# Minibinder design against a bacterial GCN5-related N-acetyltransferase

Target sequence: MNIIDLSAEPEHIPTLAAWHHQEWAYLNPGGTLADRMNRMQGYLSKGLVPSTFVFKQDGQLAGSAALLASDMDTRPRLTPWLASVFVAPPFRRQGIGGELVRHVMSRAKLGGIETLYLFTPDQQAFYEKLGWQMLSREAYRGAVVTVMQARLQAR

Starting binder: DKEKKKLDREFKELERELKKFAKKGNKSAKNALKQYEQTYKFFKKAKNIEDMRAFVIMFRQMLEKIEKQSQ

Predicted complex (target, then binder):
């Protein structure tokens, strides 16, 4: 099994927080790396929401994905969210991002979650291949993002 | 400045302490050192004292947990 709950190996938090901050700081003006580290410590509570999953390959941290109660503060009624999907550059284009996303979707489905949300500035096509549908494109914190949903329960 | 130099010294001290446990075969210390090396550049490039302090606090907590488990 290459995917682990972050709560089992919390020593990855500084690296994940640094990667996420470098990747998405422009969407959180005024936000600090320290703030992100503190938030990730809060994700270590028991339960499905919130949770963070990491992908390890050959003993190395390769990526992450999170299941969170909230993400876009402008969309407070949408919950829960797939967030923080990241694959470190040396591990990209090996299907790891898709594995992480499918893992979170599977865990959410088993937990009785009917609909999962995300937003992305530039990865709409990737998520569409995984079964996600666009809800809107909208301005968010100085960028244009696509808000997407996935319906997890079969009819 | 004076606080940055203190945090630099503390961060290096944490590396040295983790290495002592890793040389004795402690797997958590070996994992923590991998994360330390992964994050060293971000610590050195930190734009504010608060971020530097967060790195030090996180690695200190890891070391403290390792020390307790080794007793």
């Amino acid at each position: 099994m290459n995917i682990i709950d972050l709560s089992a190996e919390p020593e990855h938090i500084p690296t994940l927080a640094a990667w996420h901050h470098q990747e998405w700081a422009y969407l959180n003006p005024g936000g600090t790396l320290a703030d992100r580290m503190n938030r990730m410590q809060g994700y270590l509570s028991k339960g499905l929401v919130p949770s963070t999953f990491v992908f390890k390959q050959d003993g190395q941290l390769a990526g992450s994905a999170a299941l969170l109660a909230s993400d876009m503060d402008t969309r407070p009624r949408l919950t829960p969210w797939l967030a923080s999907v990241f694959v470190a550059p040396p591990f990209r284009r090996q299907g790891i991002g898709g594995e992480l996303v499918r893992h979170v979707m599977s865990r959410a489905k088993l937990g009785g979650i009917e609909t999962l949300y995300l937003f992305t500035p530039d990865q709409q096509a990737f998520y569409e291949k995984l079964g996600w549908q666009m809800l809107s494109r909208e301005a968010y914190r100085g960028a244009v993002v696509t808000v997407m949903q996935a319906r997890l329960q079969a009819r | 400045d004076k606080e940055k130099k203190k945090l630099d010294r503390e961060f290096k001290e944490l590396e040295r302490e983790l290495k002592k446990f890793a040389k004795k075969g402690n797997k958590s210390a070996k994992n923590a050192l991998k994360q330390y090396e992964q994050t060293y550049k971000f610590f050195k490039k930190a734009k504010n004292i608060e971020d530097m302090r967060a790195f030090v606090i996180m690695f200190r907590q890891m070391l403290e947990k390792i020390e307790k488990q080794s007793q």

All structures and binding outcomes here are computed predictions, and none comes from an experiment.

Round 1. E50N may render the binder less potent at binding the target than the starting design, which is the first reference. Binder E50, in helix 3, only grazes target T32 and A34, yet the variant cannot be placed reliably on the target. So light a contact does not explain the loss, and the edit is dropped.

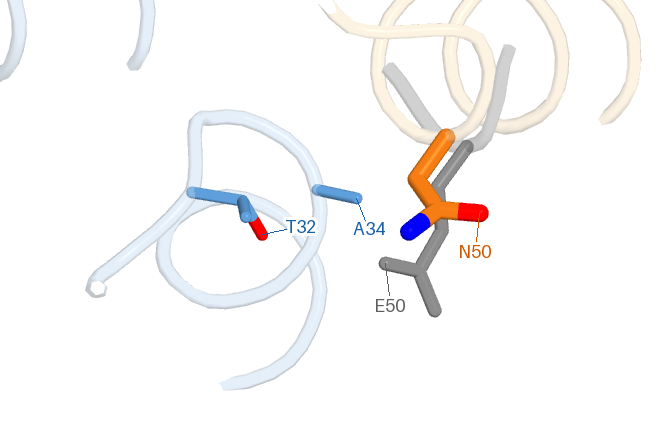
E50N near target T32 and A34, overlaid on the earlier pose, with the old side chain gray, the new one orange and target residues blue. Dashes in these pictures mark polar contacts in a single prediction; the discussion ignores those that don't recur across predictions.

Round 2. Given N31R+F42H, the variant is expected to fall short of the reference in binding. In helix 2, binder N31 hydrogen-bonds to target E11, and binder F42 rests on target A18 and W19. The variant has no dependable binding mode. A smaller, more polar histidine may suit that hydrophobic patch poorly, but the two edits cannot be separated here. Neither is kept.

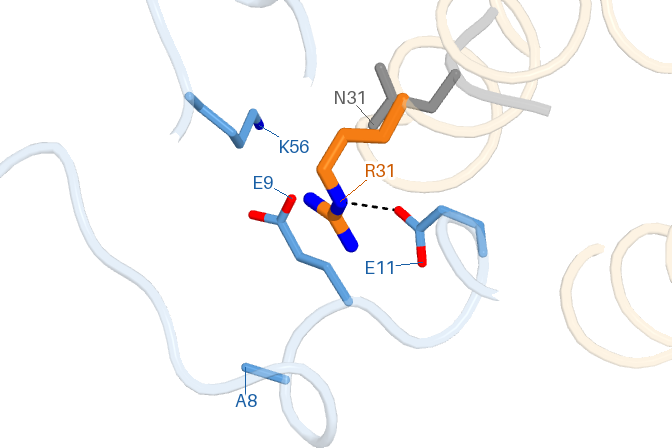
N31R with target A8, E9, E11 and K56.

Round 3. Should Q38D+T39A+M58H+Q61M be adopted, the target is predicted to be held more weakly. Binder Q38 and T39 lie against target T15, binder M58 covers target I13, P14, M37 and Q41, and binder Q61 hydrogen-bonds to target Q41. The edits put a polar ring on a largely nonpolar patch and remove that hydrogen-bonding amide, either of which could contribute. No convincing complex emerges, and the reference stays.

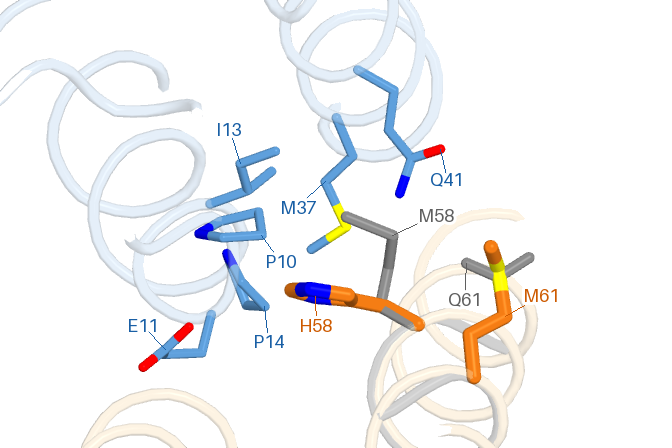
M58H+Q61M overlaid on the earlier pose, with target P10, E11, I13, P14, M37 and Q41.

Round 4. Q38I+F42P may leave the binder less potent than the reference. Binder Q38 normally meets target T15, one helical turn from the contact of binder F42 with target A18 and W19. The variant's placement is uncertain. Proline removes the aromatic ring and lacks the backbone NH a helix needs, making it a plausible cause. Both edits are discarded.

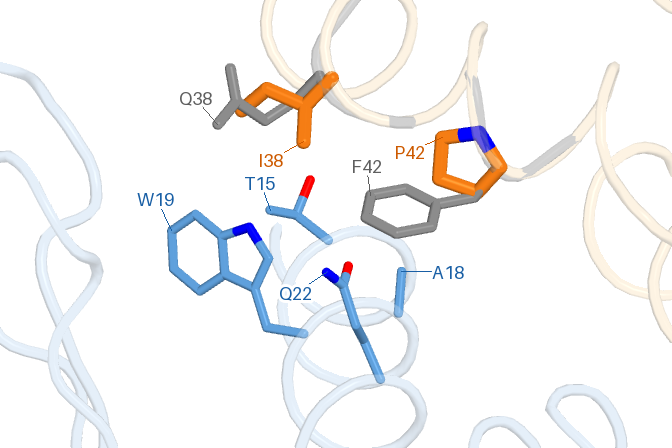
Q38I+F42P overlaid on the earlier pose, with target T15, A18, W19 and Q22.

Round 5. Given L7F+A32V+Q35A+M58F, the variant is expected to far surpass the reference in binding. Binder F58 keeps the methionine's contacts with target I13, P14, M37 and Q41 and adds target E11; a broad, rigid ring plausibly fills this patch better. Binder A35 gives up the glutamine's hydrogen bonds to target H12 and T15 but still touches target E11, which binder V32 now brushes. Binder F7, in helix 1, makes no lasting contact.

Elsewhere, binder F43 gains target P14, L33 and M37, while binder N31, Q38 and F55 lose some packing. No single edit can be credited, and all four enter the new reference.

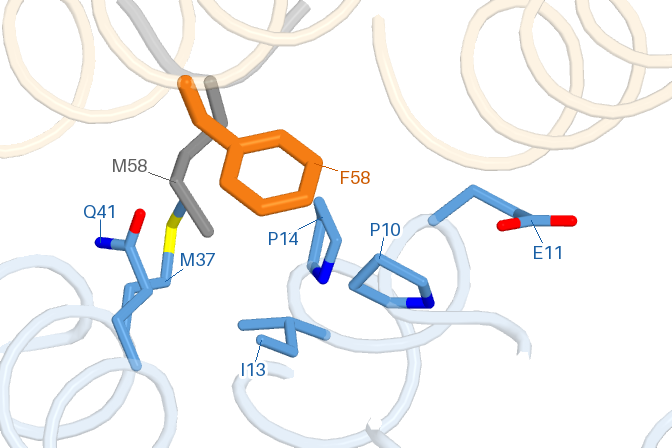
M58F with target P10, E11, I13, P14, M37 and Q41.

Round 6. Should K4A+F11Y+F42P+Q69E be adopted, the modelled hold on the target becomes much weaker. Binder positions 4, 11 and 69 have no stable target contact before or after. Binder F42 lies on target A18, Q22 and L33 in this reference, and proline loses them all. Neighboring binder F43 also leaves target P14 and M37, consistent with a disturbed helix 2. Binder N31 and V32 gain contact with target E11 as binder A35 loses it. The set is rejected.

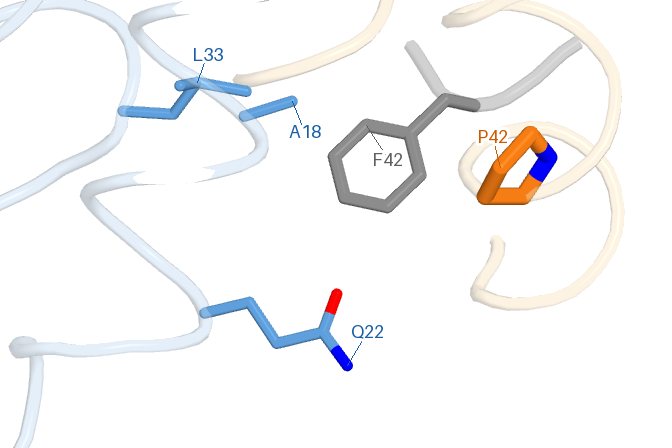
F42P with target A18, Q22 and L33.

Round 7. N48S+A54L may make the binder more potent than the reference. Binder N48, in a loop, skims target T32, whereas serine makes no persistent contact. Binder L54 sits on target A34 as the alanine did, perhaps burying more nonpolar surface.

The interface also shifts. Binder Q38 now lies against target Q60 and hydrogen-bonds to the backbone of target L61, and binder V32 settles on target E11, while binder T39 and F43 shed some packing. The gain belongs to the pair, which carries forward in the new reference.

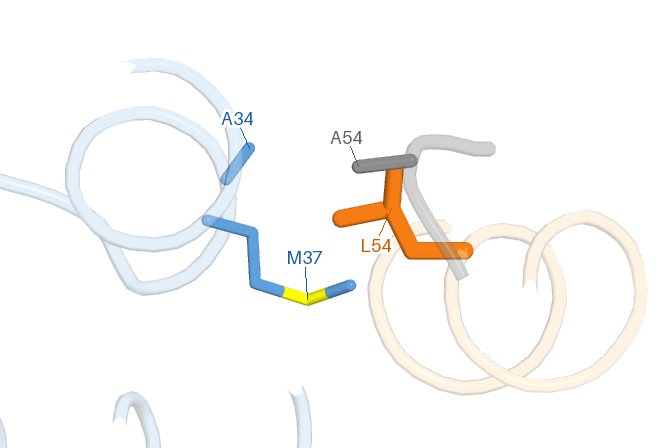
A54L with target A34 and M37.

Round 8. Given N31Y+F58S, predicted binding falls far short of the reference. Binder N31 only lightly touches target E9, E11 and K56, but binder F58 spans target P10, E11, I13, P14, M37 and Q41. A small, polar serine could cover little of that surface, which is the likelier reason that no reliable complex is found. The reference is unchanged.

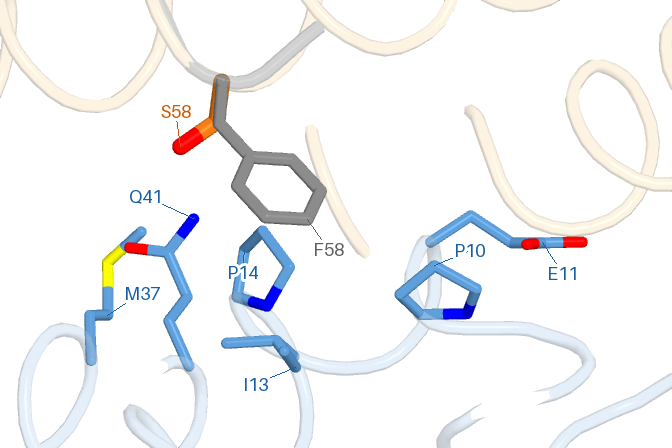
F58S overlaid on the earlier pose, with target P10, E11, I13, P14, M37 and Q41.

Round 9. Should Q38P+F42P be adopted, the target is expected to be held far more weakly. The edits remove the binder amide that reaches the backbone of target L61 and the ring that covers target A18 and W19. Two prolines a turn apart probably also distort helix 2. The variant finds no clear seat on the target and is set aside.

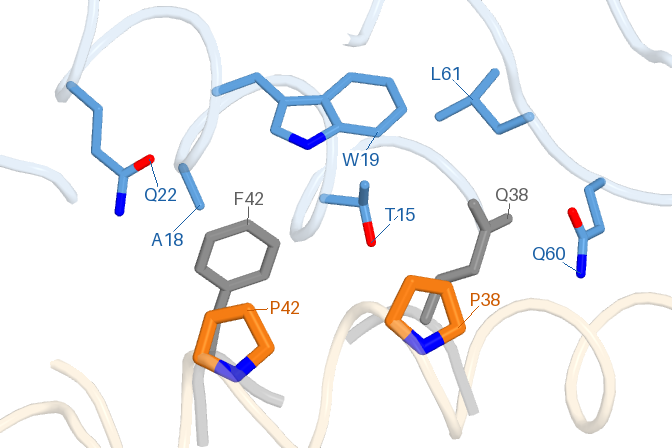
Q38P+F42P overlaid on the earlier pose, with target T15, A18, W19, Q22, Q60 and L61.

Round 10. Q38Y+F58L may render the binder much less potent than the reference. Tyrosine is unlikely to reproduce the hydrogen bond from binder Q38 to target L61. Leucine keeps binder position 58 hydrophobic but offers less surface to target I13, P14 and M37. Either change could account for the poorly defined complex, and neither is retained.

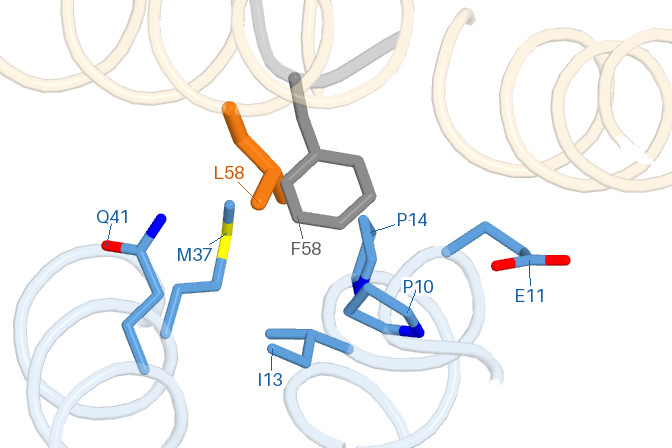
F58L with target P10, E11, I13, P14, M37 and Q41.

Round 11. Given A35R+F59I, the variant is expected to bind far less well than the reference. Binder A35 sits against target E11, and binder F59 against target P14. Arginine could complement the glutamate's charge but may be too large for this spot, while isoleucine removes an aromatic face of the kind that packs well on proline. The model cannot settle on a binding mode, so the reference stands.

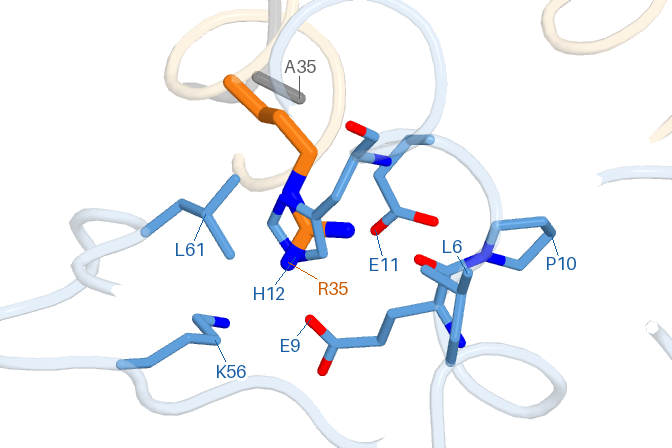
A35R overlaid on the earlier pose, with target L6, E9, P10, E11, H12, K56 and L61.

Round 12. Should A35I+D51R+F55W+Q61E be adopted, a much weaker hold is predicted. Binder A35 touches target E11, binder D51 and F55 share target L33, binder F55 also meets target P14, and binder Q61 is marginally in reach of target Q41. Larger side chains at 35, 51 and 55 may crowd the interface, and the charge changes could matter too. With no trustworthy complex, the cause stays open. All four are dropped.

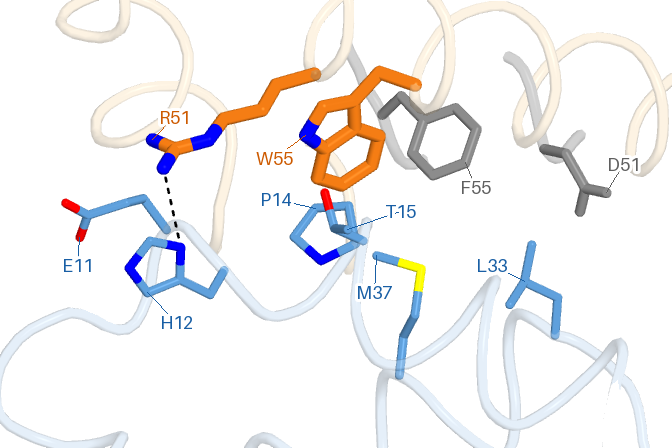
D51R+F55W with target E11, H12, P14, T15, L33 and M37.

Round 13. Q38V alone may leave the binder far less potent than the reference. Binder Q38 reaches target Q60 and the backbone of target L61, whereas the shorter, nonpolar valine rests on target T15. Binder T39 loses its hydrogen bonds to target T15, and binder F42 leaves target W19 and gains target L33. New packing by binder N31 and D51 does not compensate. The glutamine's length and amide appear to keep helix 2 in position, and it stays.

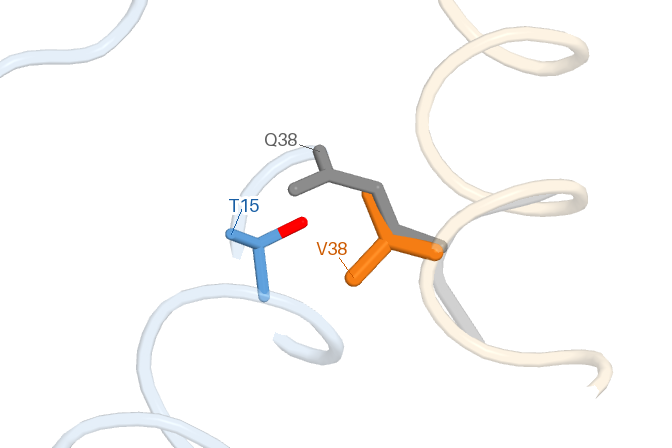
Q38V with target T15, with the old binder overlaid on the new pose.

Round 14. Given V32Y+A35I, the variant is expected to trail the reference by a wide margin in binding. Binder V32 and A35 both press on target E11, and the edits enlarge both. Crowding around the glutamate is a reasonable reading, though the variant's position is too uncertain to show it. The smaller residues remain.

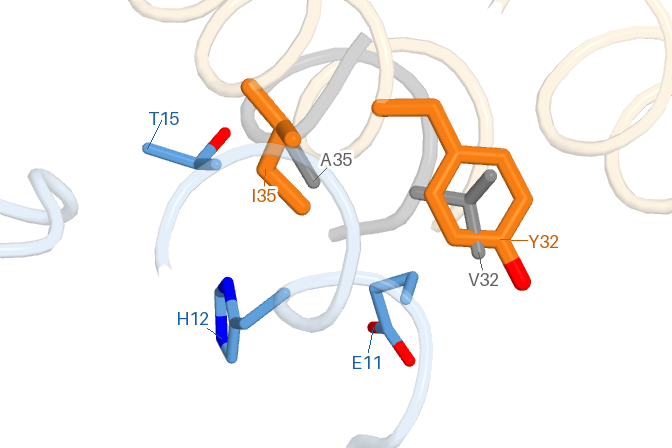
V32Y+A35I with target E11, H12 and T15.

Round 15. Should V32L+D51I+F55A+Q61L be adopted, the computed hold on the target weakens greatly. Alanine removes the binder ring that bridges target P14 and L33. The other edits add bulk beside target E11 and replace polar binder groups near target L33 and Q41 with hydrophobic ones. The missing ring is a plausible cause, but no credible complex is available to check. None of the edits is kept.

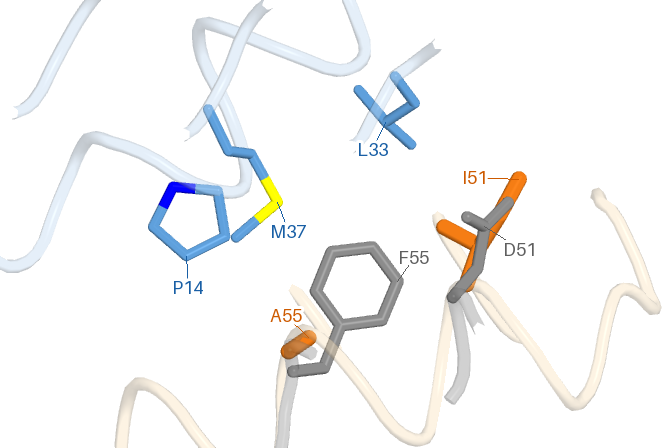
D51I+F55A with target P14, L33 and M37.

Round 16. N31R may render the binder more potent than the reference. Binder N31 is only loosely in touch with target E9, E11 and K56. The longer, positively charged arginine packs against target E9 and E11 and forms salt bridges with both, which probably explains the gain. This suggests that F42H was the liability in round 2, although the surrounding sequence differed then. The edit is kept.

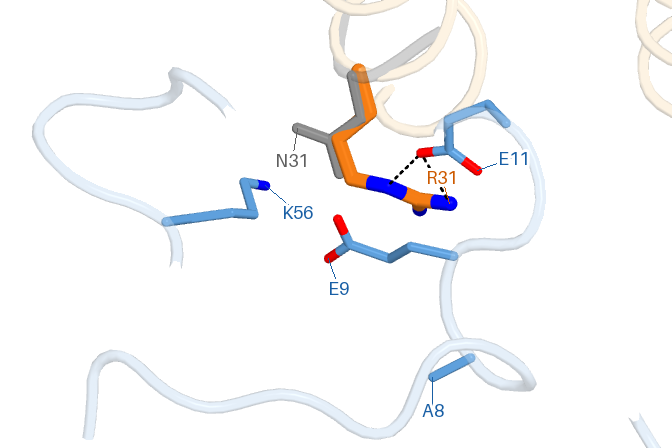
N31R with target A8, E9, E11 and K56.

The best design overall is the round 16 variant, L7F+N31R+A32V+Q35A+N48S+A54L+M58F. It is predicted to bind far better than the starting design, and its interface is modelled with confidence.

Final binder: DKEKKKFDREFKELERELKKFAKKGNKSAKRVLKAYEQTYKFFKKAKSIEDMRLFVIFFRQMLEKIEKQSQ

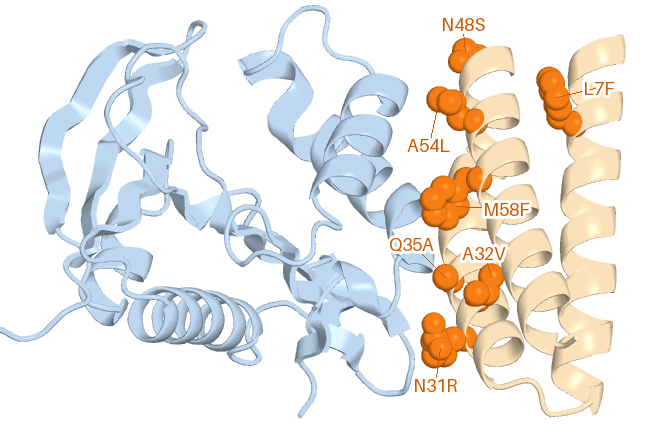
The whole final complex, with the target pale blue, the binder pale orange and the side chains that differ from the start as orange spheres.

The predictions favor a hydrophobic face on binder helix 3. Phenylalanines at 55, 58 and 59 surround target P14, with binder F58 extending over target I13 and M37 and binder F55 over target L33. Binder L54 covers target A34. On helix 2, they favor phenylalanine at 42 against target A18 and W19, glutamine at 38 to reach the backbone of target L61, and threonine at 39 to hydrogen-bond with target T15. Target E9 and E11 suit arginine at binder position 31, with compact valine and alanine at 32 and 35.

The predictions disfavor proline in helix 2, replacing binder Q38, shrinking the binder's interface phenylalanines, and further bulk at 32 or 35. The evidence is most direct for binder R31 and Q38, where single edits isolate the effect; the other preferences are inferred from contacts and combined edits.